Changing an antibody Fv against chemotaxis protein CheW

The target is chemotaxis protein CheW from Eubacteriales: MSTQLVLFKVNNEVFAISINHVNIIEKISDIYKVPDTPVYIEGLINLRGKVHTVFNLRKKFGYQPIDFDDNTRIIILNHESMVGLLVDEVFEIFSTEDSGIKPAPDLISGLSGKFFSGVVEKDGKIVLILDLDKLFEK

The starting Fv, with its heavy (H:) and light (L:) chains each numbered sequentially, is: VH: QVQLVQSGAEVKKPGASVKVSCKASGYNFTSKFMHWVRQAPGQGLEWMGRIYPNSGAAKYAPRLQDRVTMTRDTSTSTVYMELSSLRSEDTAVYYCARYEYDDSLDYWGQGTTVTVSS VL: DVVMTQSPLSLPVTLGQPASISCKSSQSLLDFNLQQALHWFQQRPGQSPRRLIYKASDRDSGVPDRFSGSGSGTDFTLKISRVEAEDVGVYYCMQNDQLPRTFGQGTRLEIK

A model of the two together, with the target as the first chain:
Amino acid sequence: MSTQLVLFKVNNEVFAISINHVNIIEKISDIYKVPDTPVYIEGLINLRGKVHTVFNLRKKFGYQPIDFDDNTRIIILNHESMVGLLVDEVFEIFSTEDSGIKPAPDLISGLSGKFFSGVVEKDGKIVLILDLDKLFEK
Amino acid sequence: QVQLVQSGAEVKKPGASVKVSCKASGYNFTSKFMHWVRQAPGQGLEWMGRIYPNSGAAKYAPRLQDRVTMTRDTSTSTVYMELSSLRSEDTAVYYCARYEYDDSLDYWGQGTTVTVSS
Amino acid sequence: DVVMTQSPLSLPVTLGQPASISCKSSQSLLDFNLQQALHWFQQRPGQSPRRLIYKASDRDSGVPDRFSGSGSGTDFTLKISRVEAEDVGVYYCMQNDQLPRTFGQGTRLEIK
């Protein structure tokens, strides 16, 4: 069986999310700030009349914030938590065999085991696969 | 019209396994999460876990994680819950349920009574 | 696990009078969608549960407007403005913010 992964970048690192959890990928538009929310909640965005919470992955991962640019994308989730994930870039759909997906390492860095369900090798590089349930733990 | 139809009642001995089915109809089966909730006689509701039929990914209540497995068959629009190493305290009615975060309707199966007796 | 505490656990009510059920959570239920992830379920005798309220205050379709939900953070309330005979049953709150999902103990509503 094969698995399709949407590849995206945060802080020049390549990550993946299963295409089954992606509803739509949009360019950034006006984000309306909401007071008294965690720092990684950028605010609200209106996309085609539907309001989504913007979840900033860069801030959640503890990287330095950057200004948004023409590559910035919001991945609207198809998951119980239906937020939009703000990422630096979305660039590829990658197909792999399920057997090519290995368990996420426990403690490579402060991030590796926290938010990821597995890893896959692409072009000699390790790509971490996002686990949405781990991401949304409090 | 959405329906969740469960398999019939089961009587089991301690140490056995039970597999309950939940057949869904009337909606896009793969697009919605399916939950399992059980209720021991005279007791409250206990969430057992959930499965995303699109990917087959499941998450389980920690108390049950080493004994419960949830699977699906997308060709028959059916979710399965299997509980192994049964004990008398597993005697309960088992429900499948679809309750969505932003949907104004929920749906529950009719319940499946599982009786575990020595 | 998020602990959900209901009160009262037994609620005898005179027909036509109001009823109120409290649900408290061990932590805030404001989720990442910025909604109160608190649902209320009704279970009539011999039946499957049925959701009445989602996101703390939104009524499900077909639920009579005598049912209302309110609250935020850790404190939530289900109110029935005028209890009818068909309202007999057990009422559960459930948090839908964190895994595992957890229910309150239930409140048994009876006509006295």

All structures and binding outcomes here are predictions, with no affinity measurements behind them.

Candidate 1 makes the change L:Asn96Leu in CDR-L3, where the asparagine only grazes target Glu80. Predicted affinity decreases, so the starting design remains the reference, the best design so far and the base for each new candidate. The leucine finds no lasting contact with CheW. A nonpolar group may be a poor neighbor for the glutamate, but so faint a contact explains little.

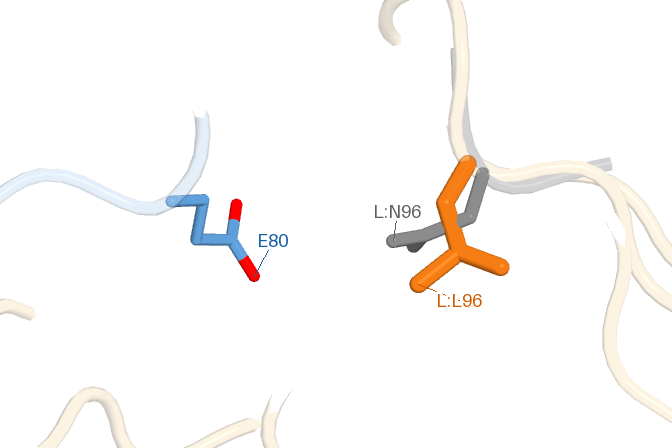
L:Asn96Leu beside target Glu80, with the old side chain gray, the new one orange and the target blue. In every panel, a dashed line is a polar contact in that particular model; the text goes by what most predictions agree on, which may be fewer bonds.

Candidate 2 tries H:Tyr52Ser in CDR-H2. The tyrosine lies against target His21 and hydrogen-bonds to the backbone of target Asn20. Predicted affinity falls sharply, and the change is dropped. No reliable binding arrangement emerges, plausibly because serine is too short to replace the ring against the histidine.

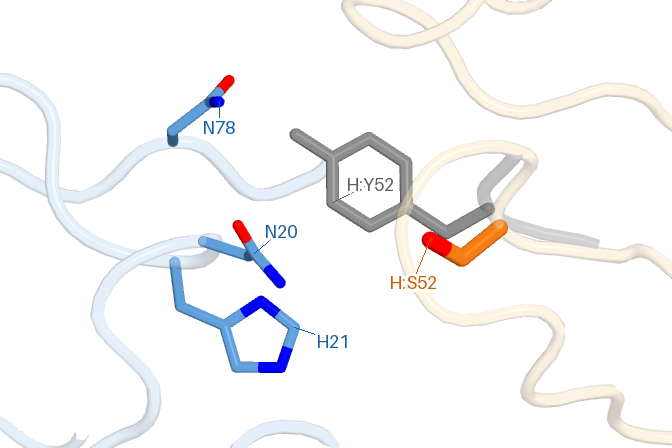
H:Tyr52Ser with target Asn20, His21 and Asn78.

Candidate 3 introduces L:Leu29Asp in CDR-L1, at a leucine with no persistent target contact. This is predicted to destabilize the complex greatly, and the reference stands. The Fv can no longer be placed with confidence. Lost contacts cannot account for that, but the leucine may support the loop's shape in a way a charged residue cannot.

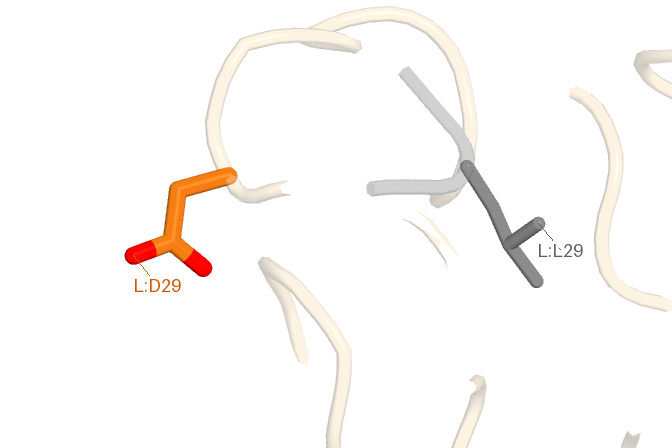
L:Leu29Asp laid onto the reference pose, with no target residue close enough to draw.

Candidate 4 combines H:Tyr52Phe, at the tyrosine touching target Asn20 and His21, with L:Phe32Asn in CDR-L1. L:Phe32 rests against target Tyr40, Phe55, Phe136 and Lys138, and its backbone hydrogen-bonds to target Thr53. Predicted affinity rises, making this the new reference. H:Phe52 gives up the hydrogen bond but contacts target His21 and Asn78, suggesting that the ring matters more than the hydroxyl. L:Asn32 keeps only the backbone bond. The contacts do not readily explain the gain, and neither change can be credited alone.

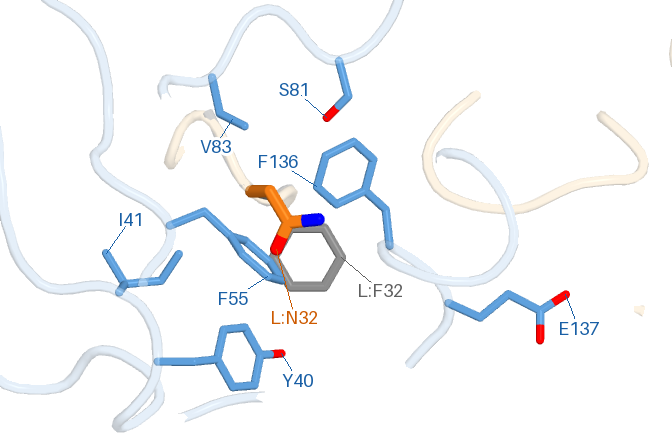
L:Phe32Asn among target residues including Tyr40, Phe55, Val83 and Phe136.

Candidate 5 carries L:Arg101Tyr in CDR-L3, where the arginine forms a salt bridge with target Glu80. Predicted affinity decreases steeply, so the arginine stays. The modelled binding mode becomes uncertain, probably because a neutral tyrosine cannot balance the glutamate's charge.

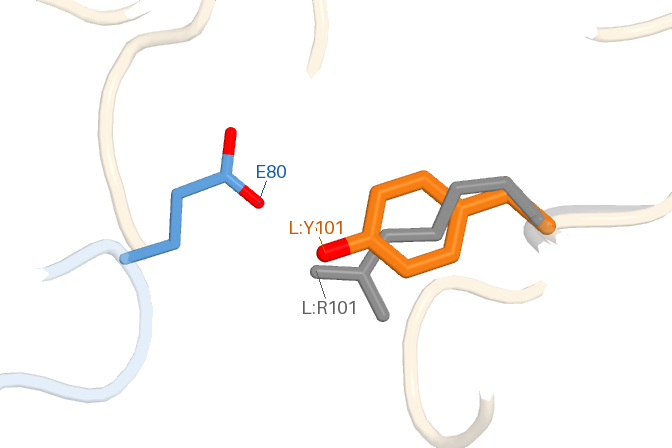
L:Arg101Tyr laid onto the reference pose near target Glu80.

Candidate 6 pairs H:Arg50Tyr in CDR-H2 with H:Tyr101Phe in CDR-H3. The arginine makes salt bridges to target Glu80 and Asp133, while H:Tyr101 leans on target His79 and Met82. The pair is predicted to destabilize the complex severely and is discarded. There is no dependable structure to inspect. Removing a positive charge between acidic residues is the likelier cause, though the missing hydroxyl could contribute.

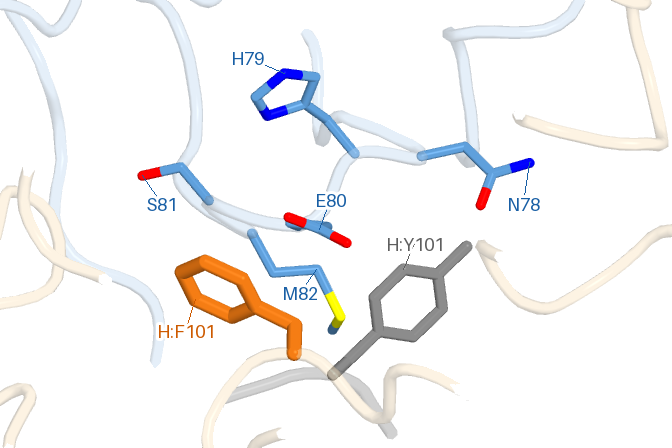
H:Tyr101Phe laid onto the reference pose beside target Asn78 through Met82.

Candidate 7 makes H:Tyr99Leu in CDR-H3, where the ring presses against target Glu80, and L:Asn32Phe, at the backbone link to target Thr53. A large fall in predicted affinity leaves the reference unchanged. H:Leu99 hardly reaches the glutamate, while L:Phe32 recovers its original contacts. Lost packing around target Glu80 may be responsible, but the restored phenylalanine could share the blame: touching more residues need not mean fitting better.

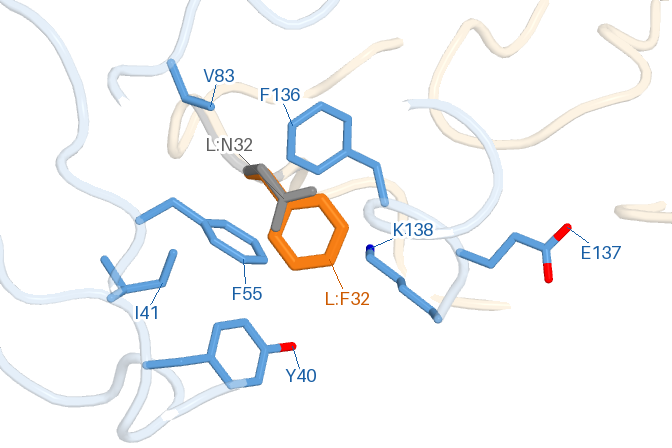
L:Asn32Phe with target residues including Tyr40, Phe55, Phe136 and Lys138.

Candidate 8 tests L:Asn32Lys alone, replacing a residue whose only steady contact is that backbone bond to target Thr53. Predicted affinity falls far below the reference, and the lysine is not kept. The Fv has no well-defined placement. Target Ile41, Phe55, Val83 and Phe136 make this neighborhood hydrophobic, so burying a charge here is probably costly.

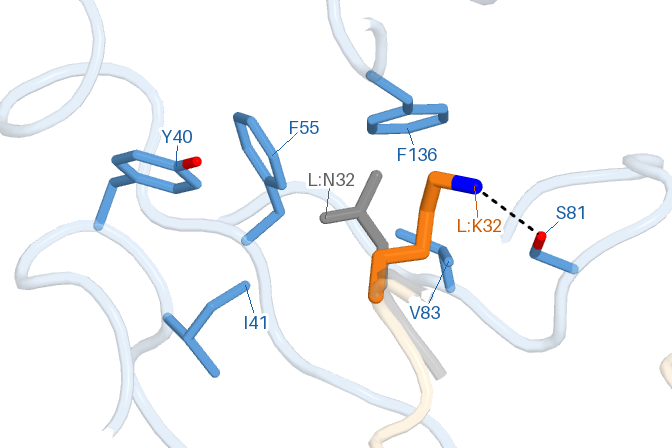
L:Asn32Lys near target residues including Ile41, Phe55, Val83 and Phe136.

Candidate 9 joins H:Ala57Thr in CDR-H2 with L:Asn32Leu. The alanine just brushes target His21, and the asparagine bonds to target Thr53 through its backbone. Together the changes are predicted to stabilize the complex, and both enter the reference. H:Thr57 now sits against target His21, which also gains a hydrogen bond from H:Ser55. L:Leu32 retains the backbone bond and nestles against target Phe55, Val83 and Phe136. Better filling of either site could explain the gain.

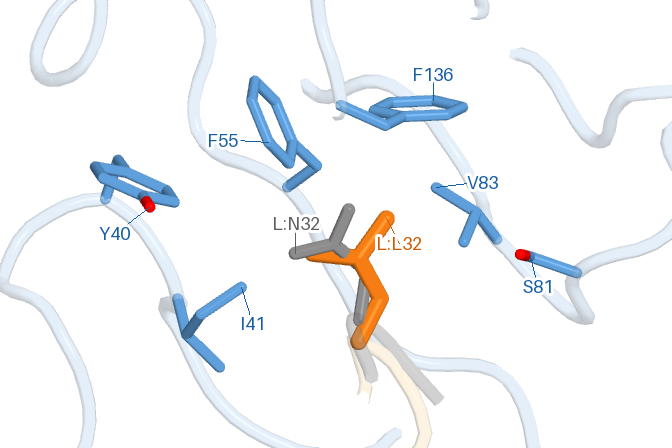
L:Asn32Leu with target residues including Phe55, Val83 and Phe136.

Candidate 10 applies L:Leu32Lys to the leucine lying on target Phe55, Val83 and Phe136. Predicted affinity decreases greatly, so leucine is retained. As with the earlier lysine, no trustworthy complex emerges. This single change strengthens the inference that the hydrophobic patch cannot repay the cost of stripping water from a charged group.

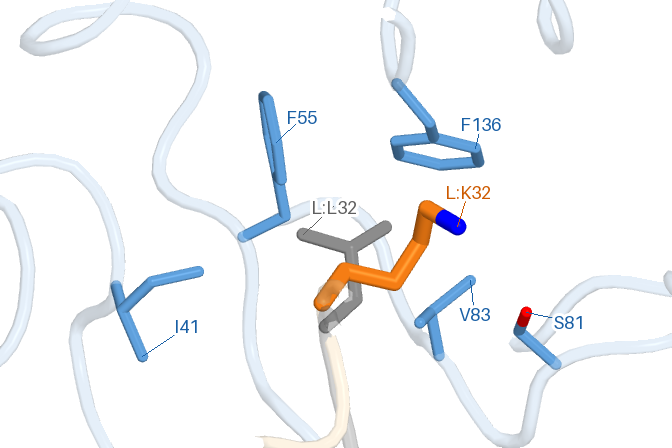
L:Leu32Lys beside target Ile41, Phe55, Ser81, Val83 and Phe136.

Candidate 11 brings together L:Leu29Ser and L:Leu32Asp. In the reference, L:Leu29 skims target Lys138 and L:Leu32 covers the hydrophobic patch. The combination is predicted to destabilize the complex strongly and is set aside. Its binding geometry is unresolved. A negative charge may suit the patch no better than a positive one, and the serine may also weaken support for the loop.

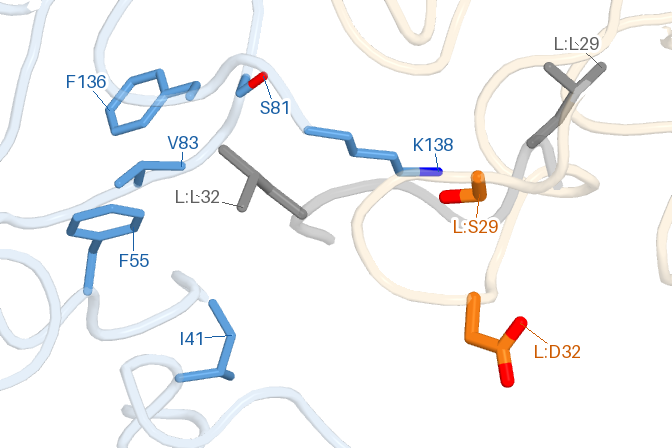
L:Leu29Ser and L:Leu32Asp laid onto the reference pose near target Phe55, Val83, Phe136 and Lys138.

Candidate 12 alters the same leucines, one near target Lys138 and one on the patch, with L:Leu29Asp and L:Leu32Phe. Predicted affinity falls a long way, and the reference holds. No convincing pose is found. The aspartate is the stronger suspect, since it had a similar effect alone in candidate 3, whereas the starting design accommodates L:Phe32.

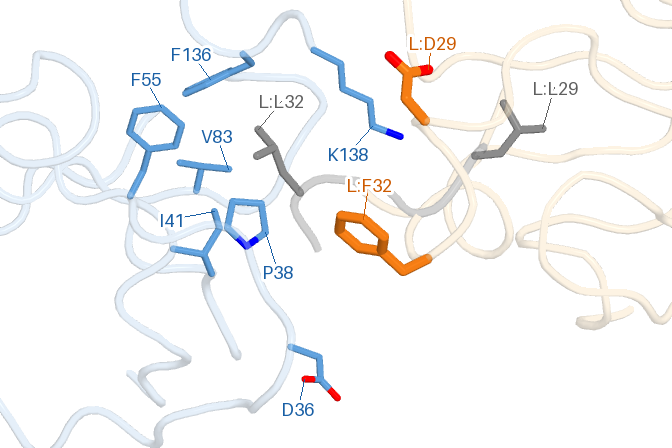
L:Leu29Asp and L:Leu32Phe laid onto the reference pose near target Asp36, Pro38, Phe55, Phe136 and Lys138.

Candidate 13 contains H:Asn54Leu in CDR-H2 and L:Leu99Asn in CDR-L3. H:Asn54 touches target Asn20 and hydrogen-bonds to it through the backbone, while L:Leu99 rests on target Asp133. The result is a large decrease in predicted affinity, and neither change is kept. H:Leu54 still touches its partner but lacks the bond, and L:Asn99 has no stable contact. Elsewhere, H:His35 loses its hydrogen bond to target Glu80, and L:Gln98 leaves target Glu137. New contacts of L:Asn33 with target Ser81 and L:Leu34 with target Leu44 apparently do not compensate. The whole interface may have shifted.

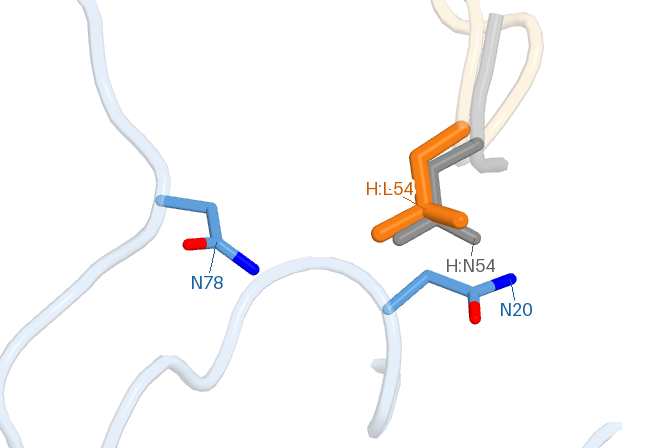
H:Asn54Leu with target Asn20 and Asn78.

Candidate 14 couples H:Asn54Ser, at the same contact with target Asn20, to L:Ser28Phe in CDR-L1, where the serine makes a backbone hydrogen bond to target Lys138. Predicted affinity falls, and the reference is unchanged. Both new residues make only glancing contact with those partners. L:Gln98 also loses its packing against target Glu137 and Lys138 and its bond to the latter's backbone. A looser hold on the target's C-terminus is a plausible cause, though the changes are not separated.

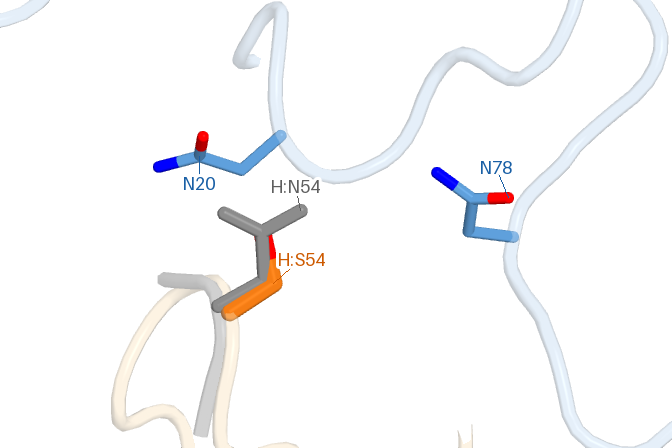
H:Asn54Ser beside target Asn20 and Asn78.

Candidate 15 makes H:Phe33Tyr in CDR-H1 along with H:Arg50Tyr. The phenylalanine lies against target His79 and Glu80, and the arginine pairs with target Glu80 and Asp133. These changes are predicted to destabilize the complex greatly and are left behind. The Fv cannot be positioned reliably, just as in candidate 6. Their shared loss of H:Arg50 points to its salt bridges, although that change is never tested alone.

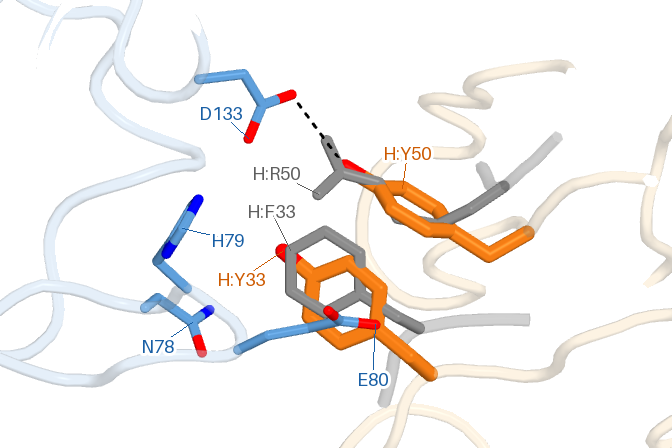
H:Phe33Tyr and H:Arg50Tyr with target Asn78, His79, Glu80 and Asp133.

Candidate 16 introduces H:Asn54Lys, at the asparagine that touches target Asn20 and makes a backbone hydrogen bond to it. Predicted affinity increases, and this becomes the reference. The lysine stays against target Asn20 without the bond and forms no salt bridge, so the contacts do not explain the gain. Its charge might complement the acidic residues of the site from a distance.

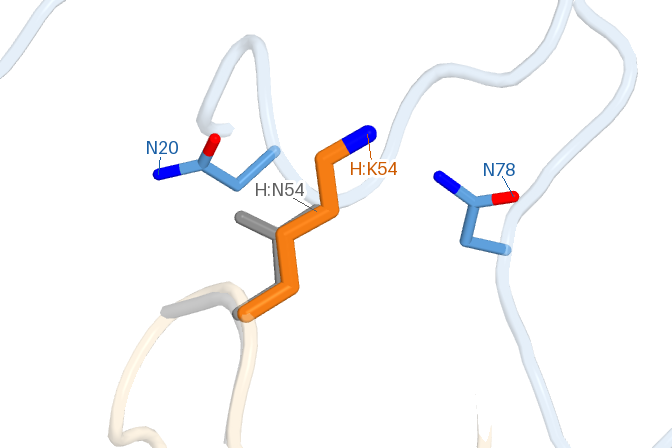
H:Asn54Lys near target Asn20 and Asn78.

Candidate 16 is the best design overall, with predicted affinity far above the start and a confidently modelled interface. It carries H:Tyr52Phe, H:Asn54Lys, H:Ala57Thr and L:Phe32Leu: VH: QVQLVQSGAEVKKPGASVKVSCKASGYNFTSKFMHWVRQAPGQGLEWMGRIFPKSGTAKYAPRLQDRVTMTRDTSTSTVYMELSSLRSEDTAVYYCARYEYDDSLDYWGQGTTVTVSS VL: DVVMTQSPLSLPVTLGQPASISCKSSQSLLDLNLQQALHWFQQRPGQSPRRLIYKASDRDSGVPDRFSGSGSGTDFTLKISRVEAEDVGVYYCMQNDQLPRTFGQGTRLEIK

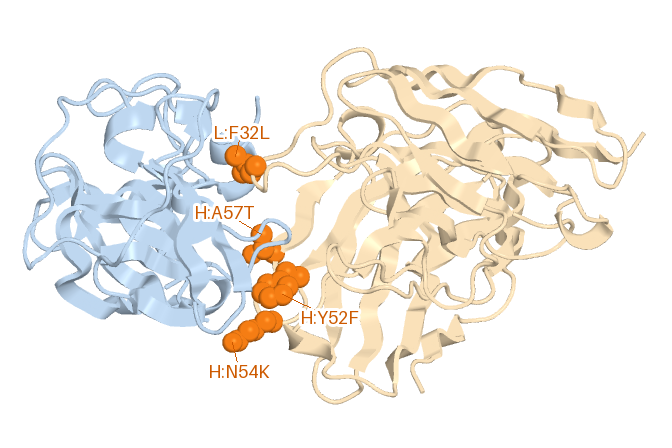
The final complex, with CheW pale blue, the Fv pale orange and side chains that differ from the start as orange spheres.

Against CheW, the predictions favor positive charges facing the target's acidic residues: H:Arg50 and L:Arg101 at Glu80, H:Arg50 also at Asp133, and the untested H:Lys59 at Asp131. They favor keeping the surroundings of these salt bridges too, with H:Phe33, H:His35 and H:Tyr99 around target Glu80 and L:Leu99 on target Asp133. Near target Asn20 and His21, the preferred combination is an aromatic ring at H:52, lysine at H:54 and threonine at H:57. The patch formed by target Phe55, Val83 and Phe136 is best served by an uncharged side chain at L:32, leucine in the best design, while CDR-L1 and CDR-L3 hold target Lys138 through hydrogen bonds and a salt bridge from L:Asp97.

The predictions disfavor a charge at L:32, tyrosine in place of either arginine, serine at H:52 and leucine at L:96. They also argue against loosening the hold on target Lys138, and against a polar replacement for L:Leu29, which appears to matter even though it scarcely meets the target.